A binder for this site on a rhodanese domain-containing protein from Xanthomonadales faces a mixed chemical problem. An arginine-bearing loop offers charge and exposed backbone, while the helix beside it presents nonpolar and aromatic side chains interleaved with glutamines. One small protein has to complement both.

Target sequence: MAFRNLSPADADARARDGSLHLIDVRPSEERSIASAPVTYQGFEDGGLERLLALPKDTPLAFLCHRGGRSAQAAMYFAQQGFSELYNVVGGIDAWSLQVDPTIPRY

Starting minibinder, 67 residues: GYSLEKSEEASESQNKYVKENIDEEMLKEMKSFIKMMRPHLTPKQLEFYEKNYEVAKRFYEEKKARQ

Computed backbone of the complex, before any changes:
Amino acid sequence: MAFRNLSPADADARARDGSLHLIDVRPSEERSIASAPVTYQGFEDGGLERLLALPKDTPLAFLCHRGGRSAQAAMYFAQQGFSELYNVVGGIDAWSLQVDPTIPRY
Amino acid sequence: GYSLEKSEEASESQNKYVKENIDEEMLKEMKSFIKMMRPHLTPKQLEFYEKNYEVAKRFYEEKKARQ
């Protein structure tokens, strides 16, 4: 498996304890509607290049709205040689329901 | 960078996730990813992601047909 699924709760816990980098892959407009506490925000403004420069054994988890874009992002990083990759199941929509109900759904 | 083995492994993981979770919103998200990443993809990588989108679309149509 090139990437594994991770629940919002587990992604939150591991981002907080530093055992993975949590990455919001949504464009800035979507991030302004609803956001979760993430390690990296977006691929724009050199963001993608900075992530690709990380050691290839760096644990990365990707978050989007509902899990589709983030699964694609995990696949992209697997093709770049990253070895520990996760997709946050259900994205920030599931995060809102399961972890932090103050996050608006859209 | 790019390798055939890594691409095949990635496609397998993608197909498993997509088959379990596919809906109309996921298709829109996959298409949006391609648009966002297009400046960063070689023509070969673009073809790879467009093909994966078509596979996902097939899963969605099969899922709809079972209703």

Every structure and outcome here comes from prediction, and no binding has been measured.

In the starting model, the binder's first helix lies by the target's N-terminal segment and M75. Its second helix runs from the target's H65 to G68 loop toward F43 and L48, and its third meets target M75, Y76 and Q79. Each mutant carries one or more swaps in the binder and is compared with the best design so far, from which it is made.

## Mutant 1: position 29

What happens on swapping E to V at position 29? The mutant is strongly disfavored by the calculation. Binder E29 hydrogen-bonds to the backbone of target H65, R66, G67 and G68 and forms a salt bridge with R69. Valine can do neither, and the binder no longer has a reliable placement, which suggests that the carboxylate is an anchor. E29 stays.

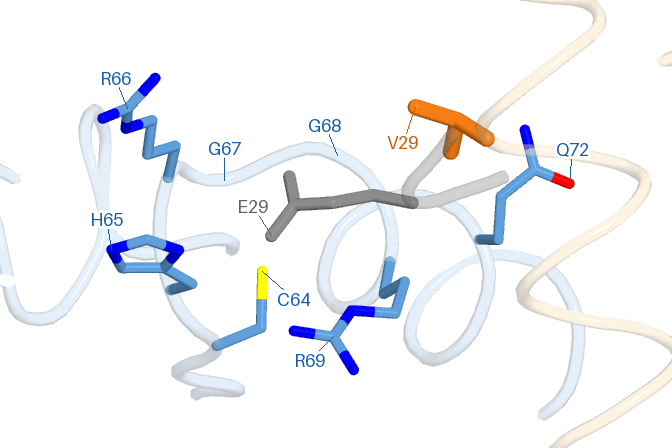
E to V at position 29, with the old side chain gray, the new one orange, and target residues, including H65 through R69, blue. These views use one predicted model apiece and draw its polar contacts as dashes; a bond that most other predictions lack is treated as absent in the text.

## Mutant 2: position 1

Does G to N at position 1 matter? The prediction is essentially unchanged. Binder G1 only grazes target Q79 and Q80, and asparagine finds no lasting partner, so this end of the chain seems to contribute little. Glycine is retained.

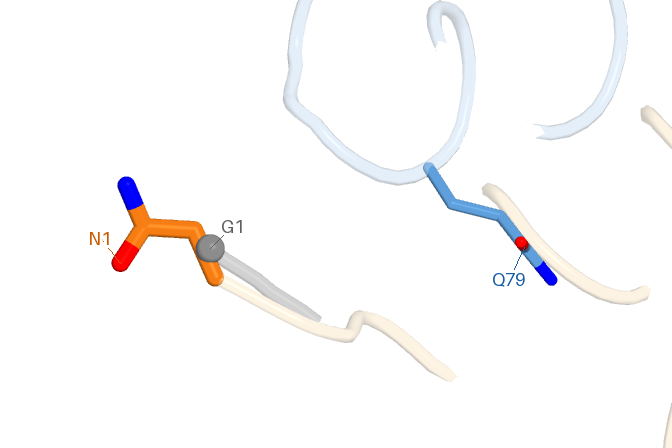
G to N at position 1, with target Q79.

## Mutant 3: position 40

How does H to Y at position 40 fare? It ties with the starting design in silico. Either ring rests against target L48, and the larger one adds no new contact. The swap is not kept.

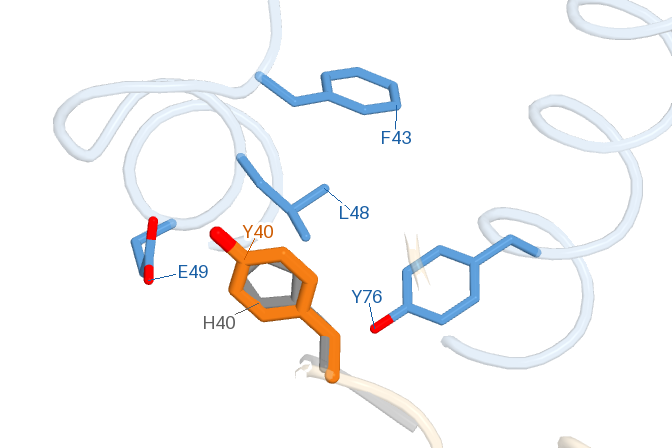
H to Y at position 40, with target F43, L48, E49 and Y76.

## Mutant 4: positions 2, 9, 32 and 33

What comes of combining Y to T at position 2, E to Y at position 9, S to T at position 32 and F to R at position 33? This mutant comes out far behind in the prediction and is dropped. Beforehand, binder Y2 lies against target Q79 and binder F33 against target R69, Q72 and A73, while the other two hardly reach the target. Afterward, no dependable binding arrangement emerges. Putting an arginine beside target R69 is a plausible cause, but the swaps cannot be judged separately.

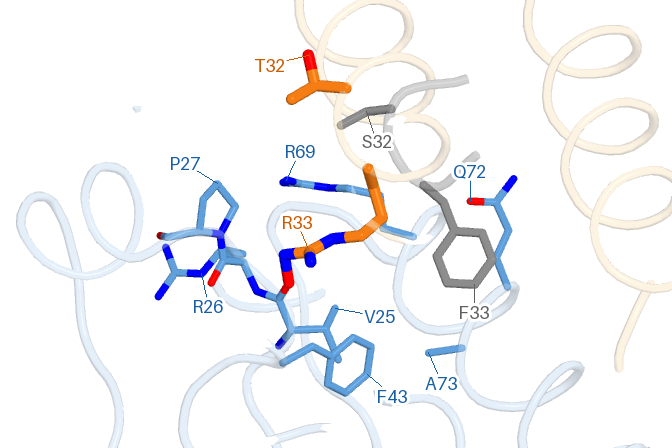
F to R at position 33 and S to T at position 32, with target residues including F43, R69, Q72 and A73.

## Mutant 5: position 9

What does E to L at position 9 do? The calculation has no real preference. Leucine settles against target A2, which glutamate only brushes, but the hydrogen bond from binder S7 to target Q79 disappears. These changes may offset each other, and E9 remains.

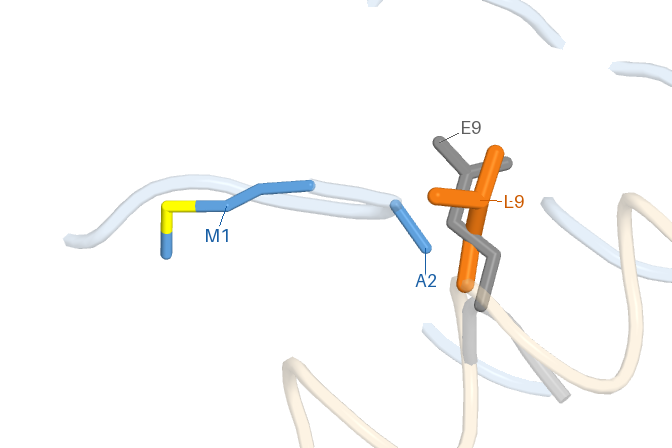
E to L at position 9, with target M1 and A2.

## Mutant 6: position 30

What about M to L at position 30, in the second helix? The mutant outperforms the starting design in silico. Leucine keeps methionine's contact with target Q72, also touches G68, and has a backbone hydrogen bond to Q72. Binder Y17 gains a hydrogen bond to the backbone of target R66, though some other first-helix contacts go. Leucine's compact shape probably suits the space beside the target glycine. L30 is carried forward.

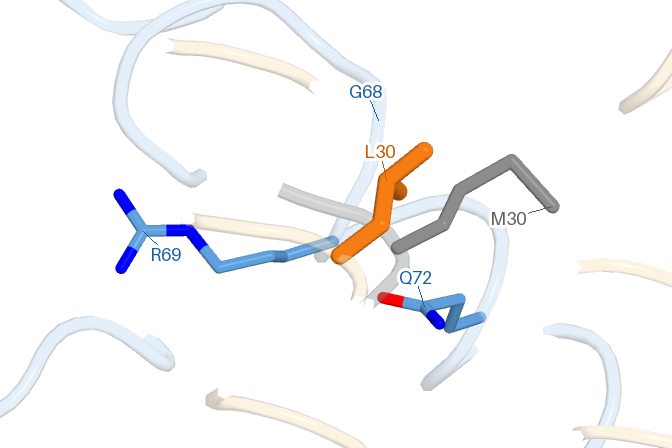
M to L at position 30, with target G68, R69 and Q72.

## Mutant 7: positions 10, 30, 33 and 49

How do A to Y at position 10, L to N at position 30, F to W at position 33 and Y to I at position 49 work together? The set is disfavored by the calculation and is not adopted. Binder Y10 adds contact with target A71, and binder W33 adds a hydrogen bond to target Q72. However, binder N30 gives up target G68 and Q72, and binder I49 loses tyrosine's hydrogen bonds and its contact with target M75 and Y76. The losses seem to outweigh the gains, though no single swap can be blamed.

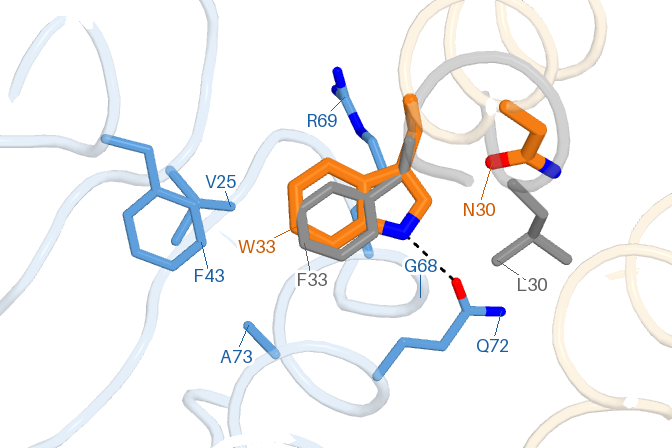
F to W at position 33 and L to N at position 30, with target residues including G68, R69, Q72 and A73.

## Mutant 8: position 14

What follows from Q to F at position 14, in the first helix? It comes out ahead in the prediction. Glutamine already lies against target A71 and M75, and the ring keeps both while reaching Q72. A large nonpolar side chain likely matches this alanine and methionine surface better than an amide does. The best design so far now has F14 and L30.

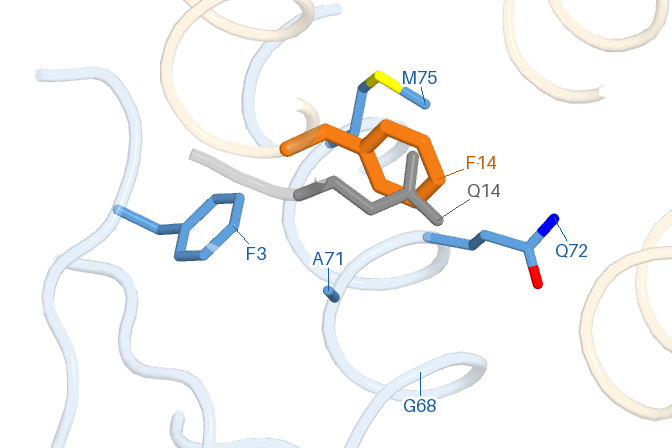
Q to F at position 14, with target F3, G68, A71, Q72 and M75.

## Mutant 9: position 30

What is the effect of L to A at position 30? The mutant underperforms in silico. The backbone hydrogen bond to target Q72 survives, since it needs no side chain, but the packing against target G68 and Q72 is lost. Alanine appears too short to fill the space, so leucine stays.

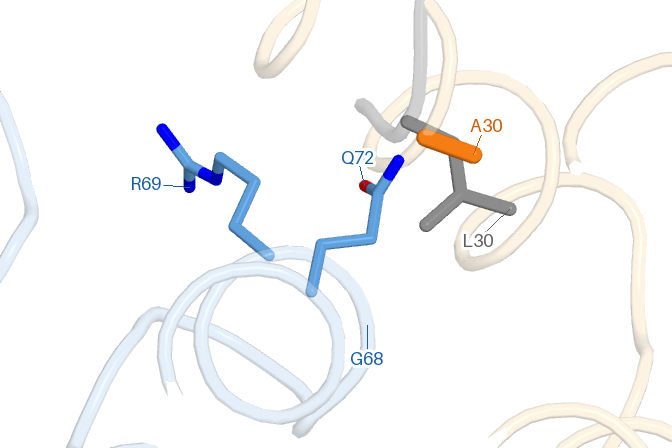
L to A at position 30, with target G68, R69 and Q72.

## Mutant 10: position 30

And L to Y at position 30? The calculation disfavors it heavily. Tyrosine makes the same contacts with target G68 and Q72 as leucine, so these do not explain the drop. Binder Y17 does rearrange, losing target R66, V89 and G90 while gaining other contacts, which hints that the bulky ring disturbs the surrounding fit. L30 is kept.

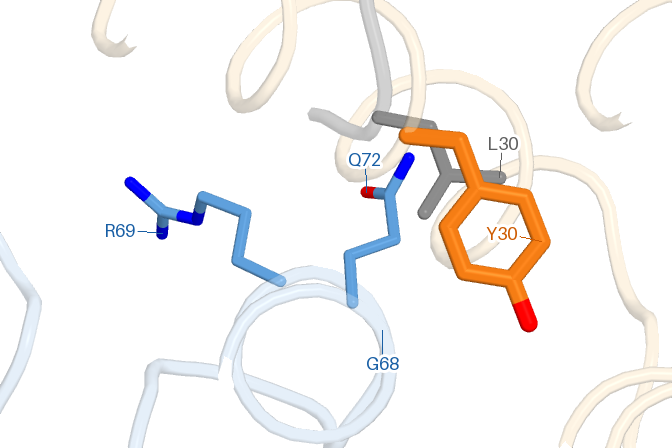
L to Y at position 30, with target G68, R69 and Q72.

## Mutant 11: positions 2, 11, 32 and 41

What results from Y to F at position 2, S to A at position 11, S to D at position 32 and L to F at position 41? The combination is favored by the calculation. Binder residue 2 shifts from target Q79 to Q80, and binder F41 takes over leucine's contact with target Y76. Positions 11 and 32 still only skim target M75 and R69, respectively. Aromatic pairing at 41 or a negative charge near the arginine could help, but neither is tested alone. All four swaps join the best design so far.

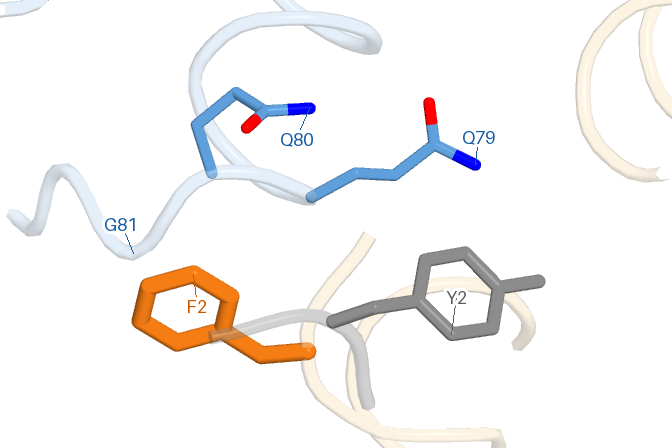
Y to F at position 2, with target Q79, Q80 and G81.

## Mutant 12: positions 9, 14, 33 and 40

Where do E to L at position 9, F to S at position 14, F to Q at position 33 and H to L at position 40 lead? Together they come out behind in the prediction, and none is kept. Binder L9 loses target M1, binder S14 loses target Q72, and binder L40 still meets target L48. Binder Q33 trades packing against target Q72 and A73 for hydrogen bonds to Q72 and the R69 backbone. Removing two aromatic rings may be the cost, although their share is not isolated.

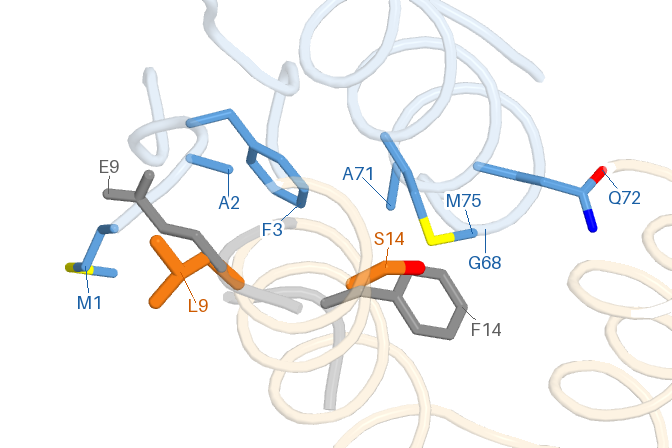
F to S at position 14 and E to L at position 9, with target residues including M1, A2, F3, A71 and M75.

## Mutant 13: position 14

How does F to T at position 14 do on its own? It underperforms by a wide margin in silico. Phenylalanine spans target F3, A71, Q72 and M75, whereas threonine touches only M75. A small, polar side chain apparently leaves this patch poorly covered. F14 remains.

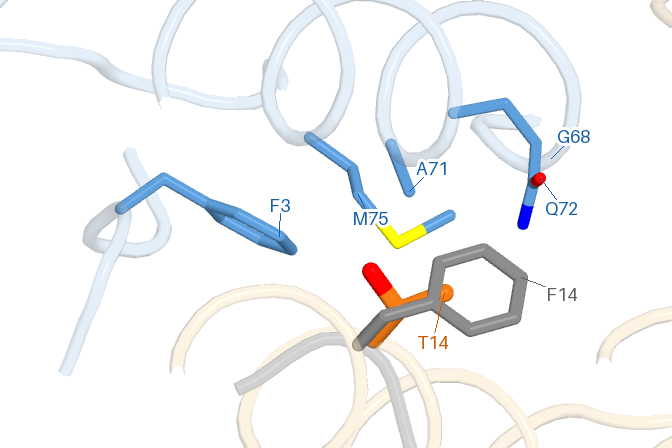
F to T at position 14, with target F3, G68, A71, Q72 and M75.

## Mutant 14: position 17

What changes with Y to D at position 17? The swap is disfavored by the calculation and set aside. Aspartate hydrogen-bonds to target N5 and N87, but lacks tyrosine's packing against target N5, G67, A71 and V89 and its bond to the G67 backbone. Polar contacts alone do not seem to replace the ring.

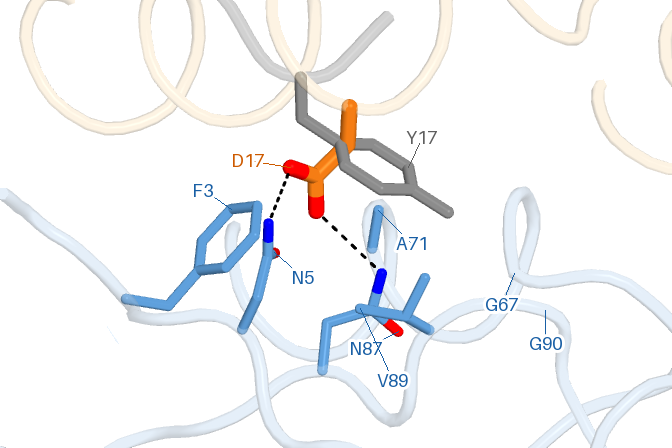
Y to D at position 17, with target residues including N5, G67, A71, N87 and V89.

## Mutant 15: position 14

How does F to I at position 14 compare? Isoleucine comes out behind in the prediction, so phenylalanine stays. Both touch target F3, A71, Q72 and M75, so those partners alone do not explain the result. Binder Y17, however, loses contacts with target N5, A71 and the G67 backbone. Like threonine, isoleucine branches next to the backbone, which may suit this helical position poorly.

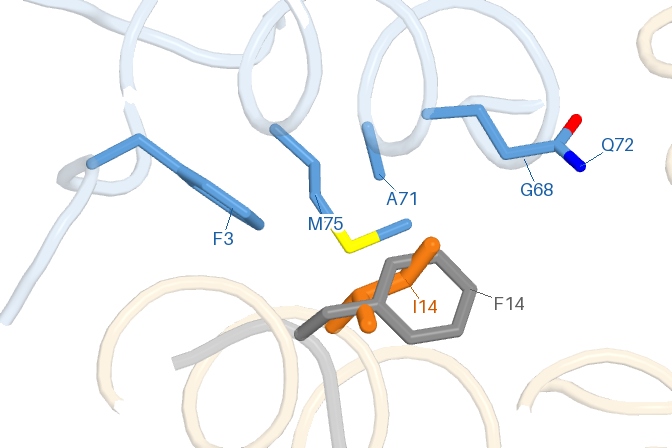
F to I at position 14, with target F3, G68, A71, Q72 and M75.

## Mutant 16: position 1

What does G to N at position 1 do in the present design? The two come out about level in the prediction. Either residue makes only glancing contact with target Q79 and Q80, consistent with a peripheral position. Glycine stays.

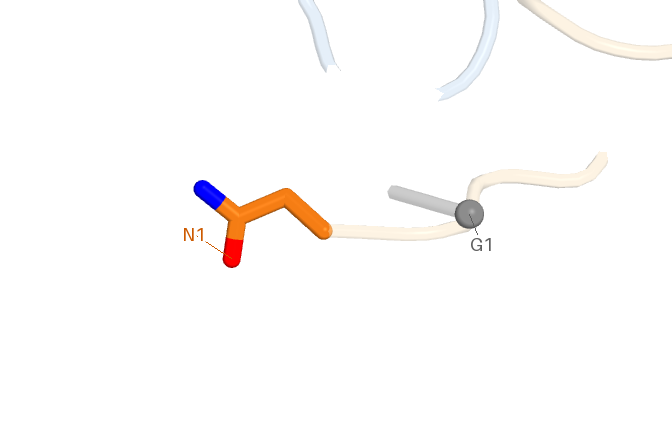
G to N at position 1, with the old binder laid onto the new pose and no target residue near enough to draw.

## Mutant 17: position 14

What about F to M at position 14? It performs on a par with the best design so far in silico. Methionine misses target Q72 but still covers F3, A71 and M75. Its long, unbranched, nonpolar chain can apparently stand in for the ring. With no clear gain, F14 is retained.

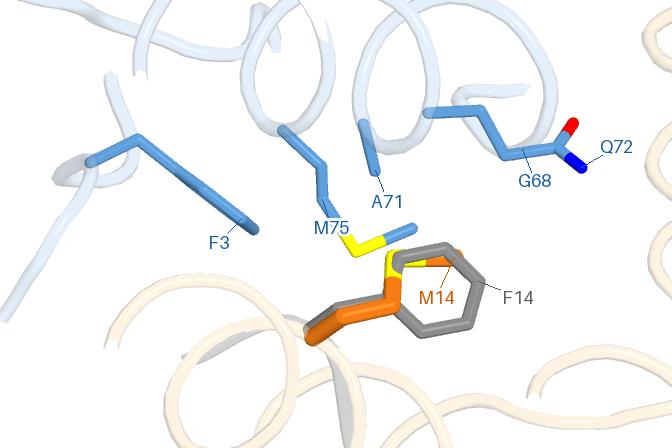
F to M at position 14, with target F3, G68, A71, Q72 and M75.

## What this target wants

The best design overall is mutant 11, which comes out far ahead of the start in the prediction and has a confidently modelled interface. It differs from the start by carrying F2, A11, F14, L30, D32 and F41.

Final sequence: GFSLEKSEEAAESFNKYVKENIDEEMLKELKDFIKMMRPHFTPKQLEFYEKNYEVAKRFYEEKKARQ

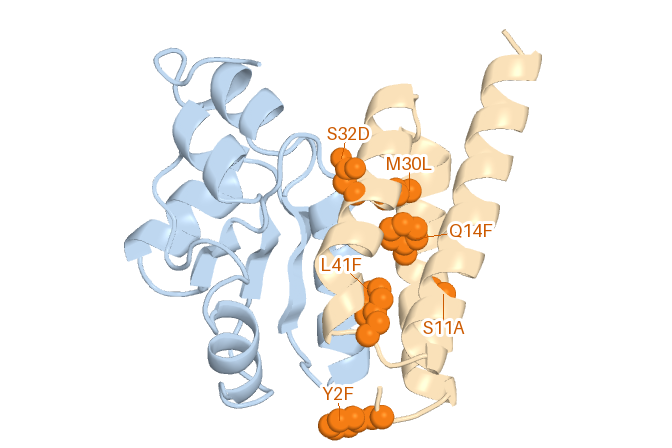
The whole final complex, with the target pale blue, the binder pale orange, and side chains that differ from the start as orange spheres.

The predictions favor a charged anchor surrounded by well-fitted nonpolar side chains. The anchor is binder E29, facing the backbone of the target's H65 to G68 loop and the charge of R69. Beside it, position 30 does best with leucine, ahead of methionine, small alanine and bulky tyrosine. Binder position 14 favors phenylalanine or methionine over target F3, A71 and M75, and binder position 17 favors tyrosine, which both packs and hydrogen-bonds.

Binder F33, M37, F41, F48 and Y49 extend the modelled interface along the target helix from R69 to Q79, although none is varied alone. Binder positions 1, 9 and 40 tolerate the single swaps tried. The predictions argue against removing the carboxylate at 29, underfilling or overfilling 30, placing threonine or isoleucine at 14, and trading the ring at 17 for a short acid.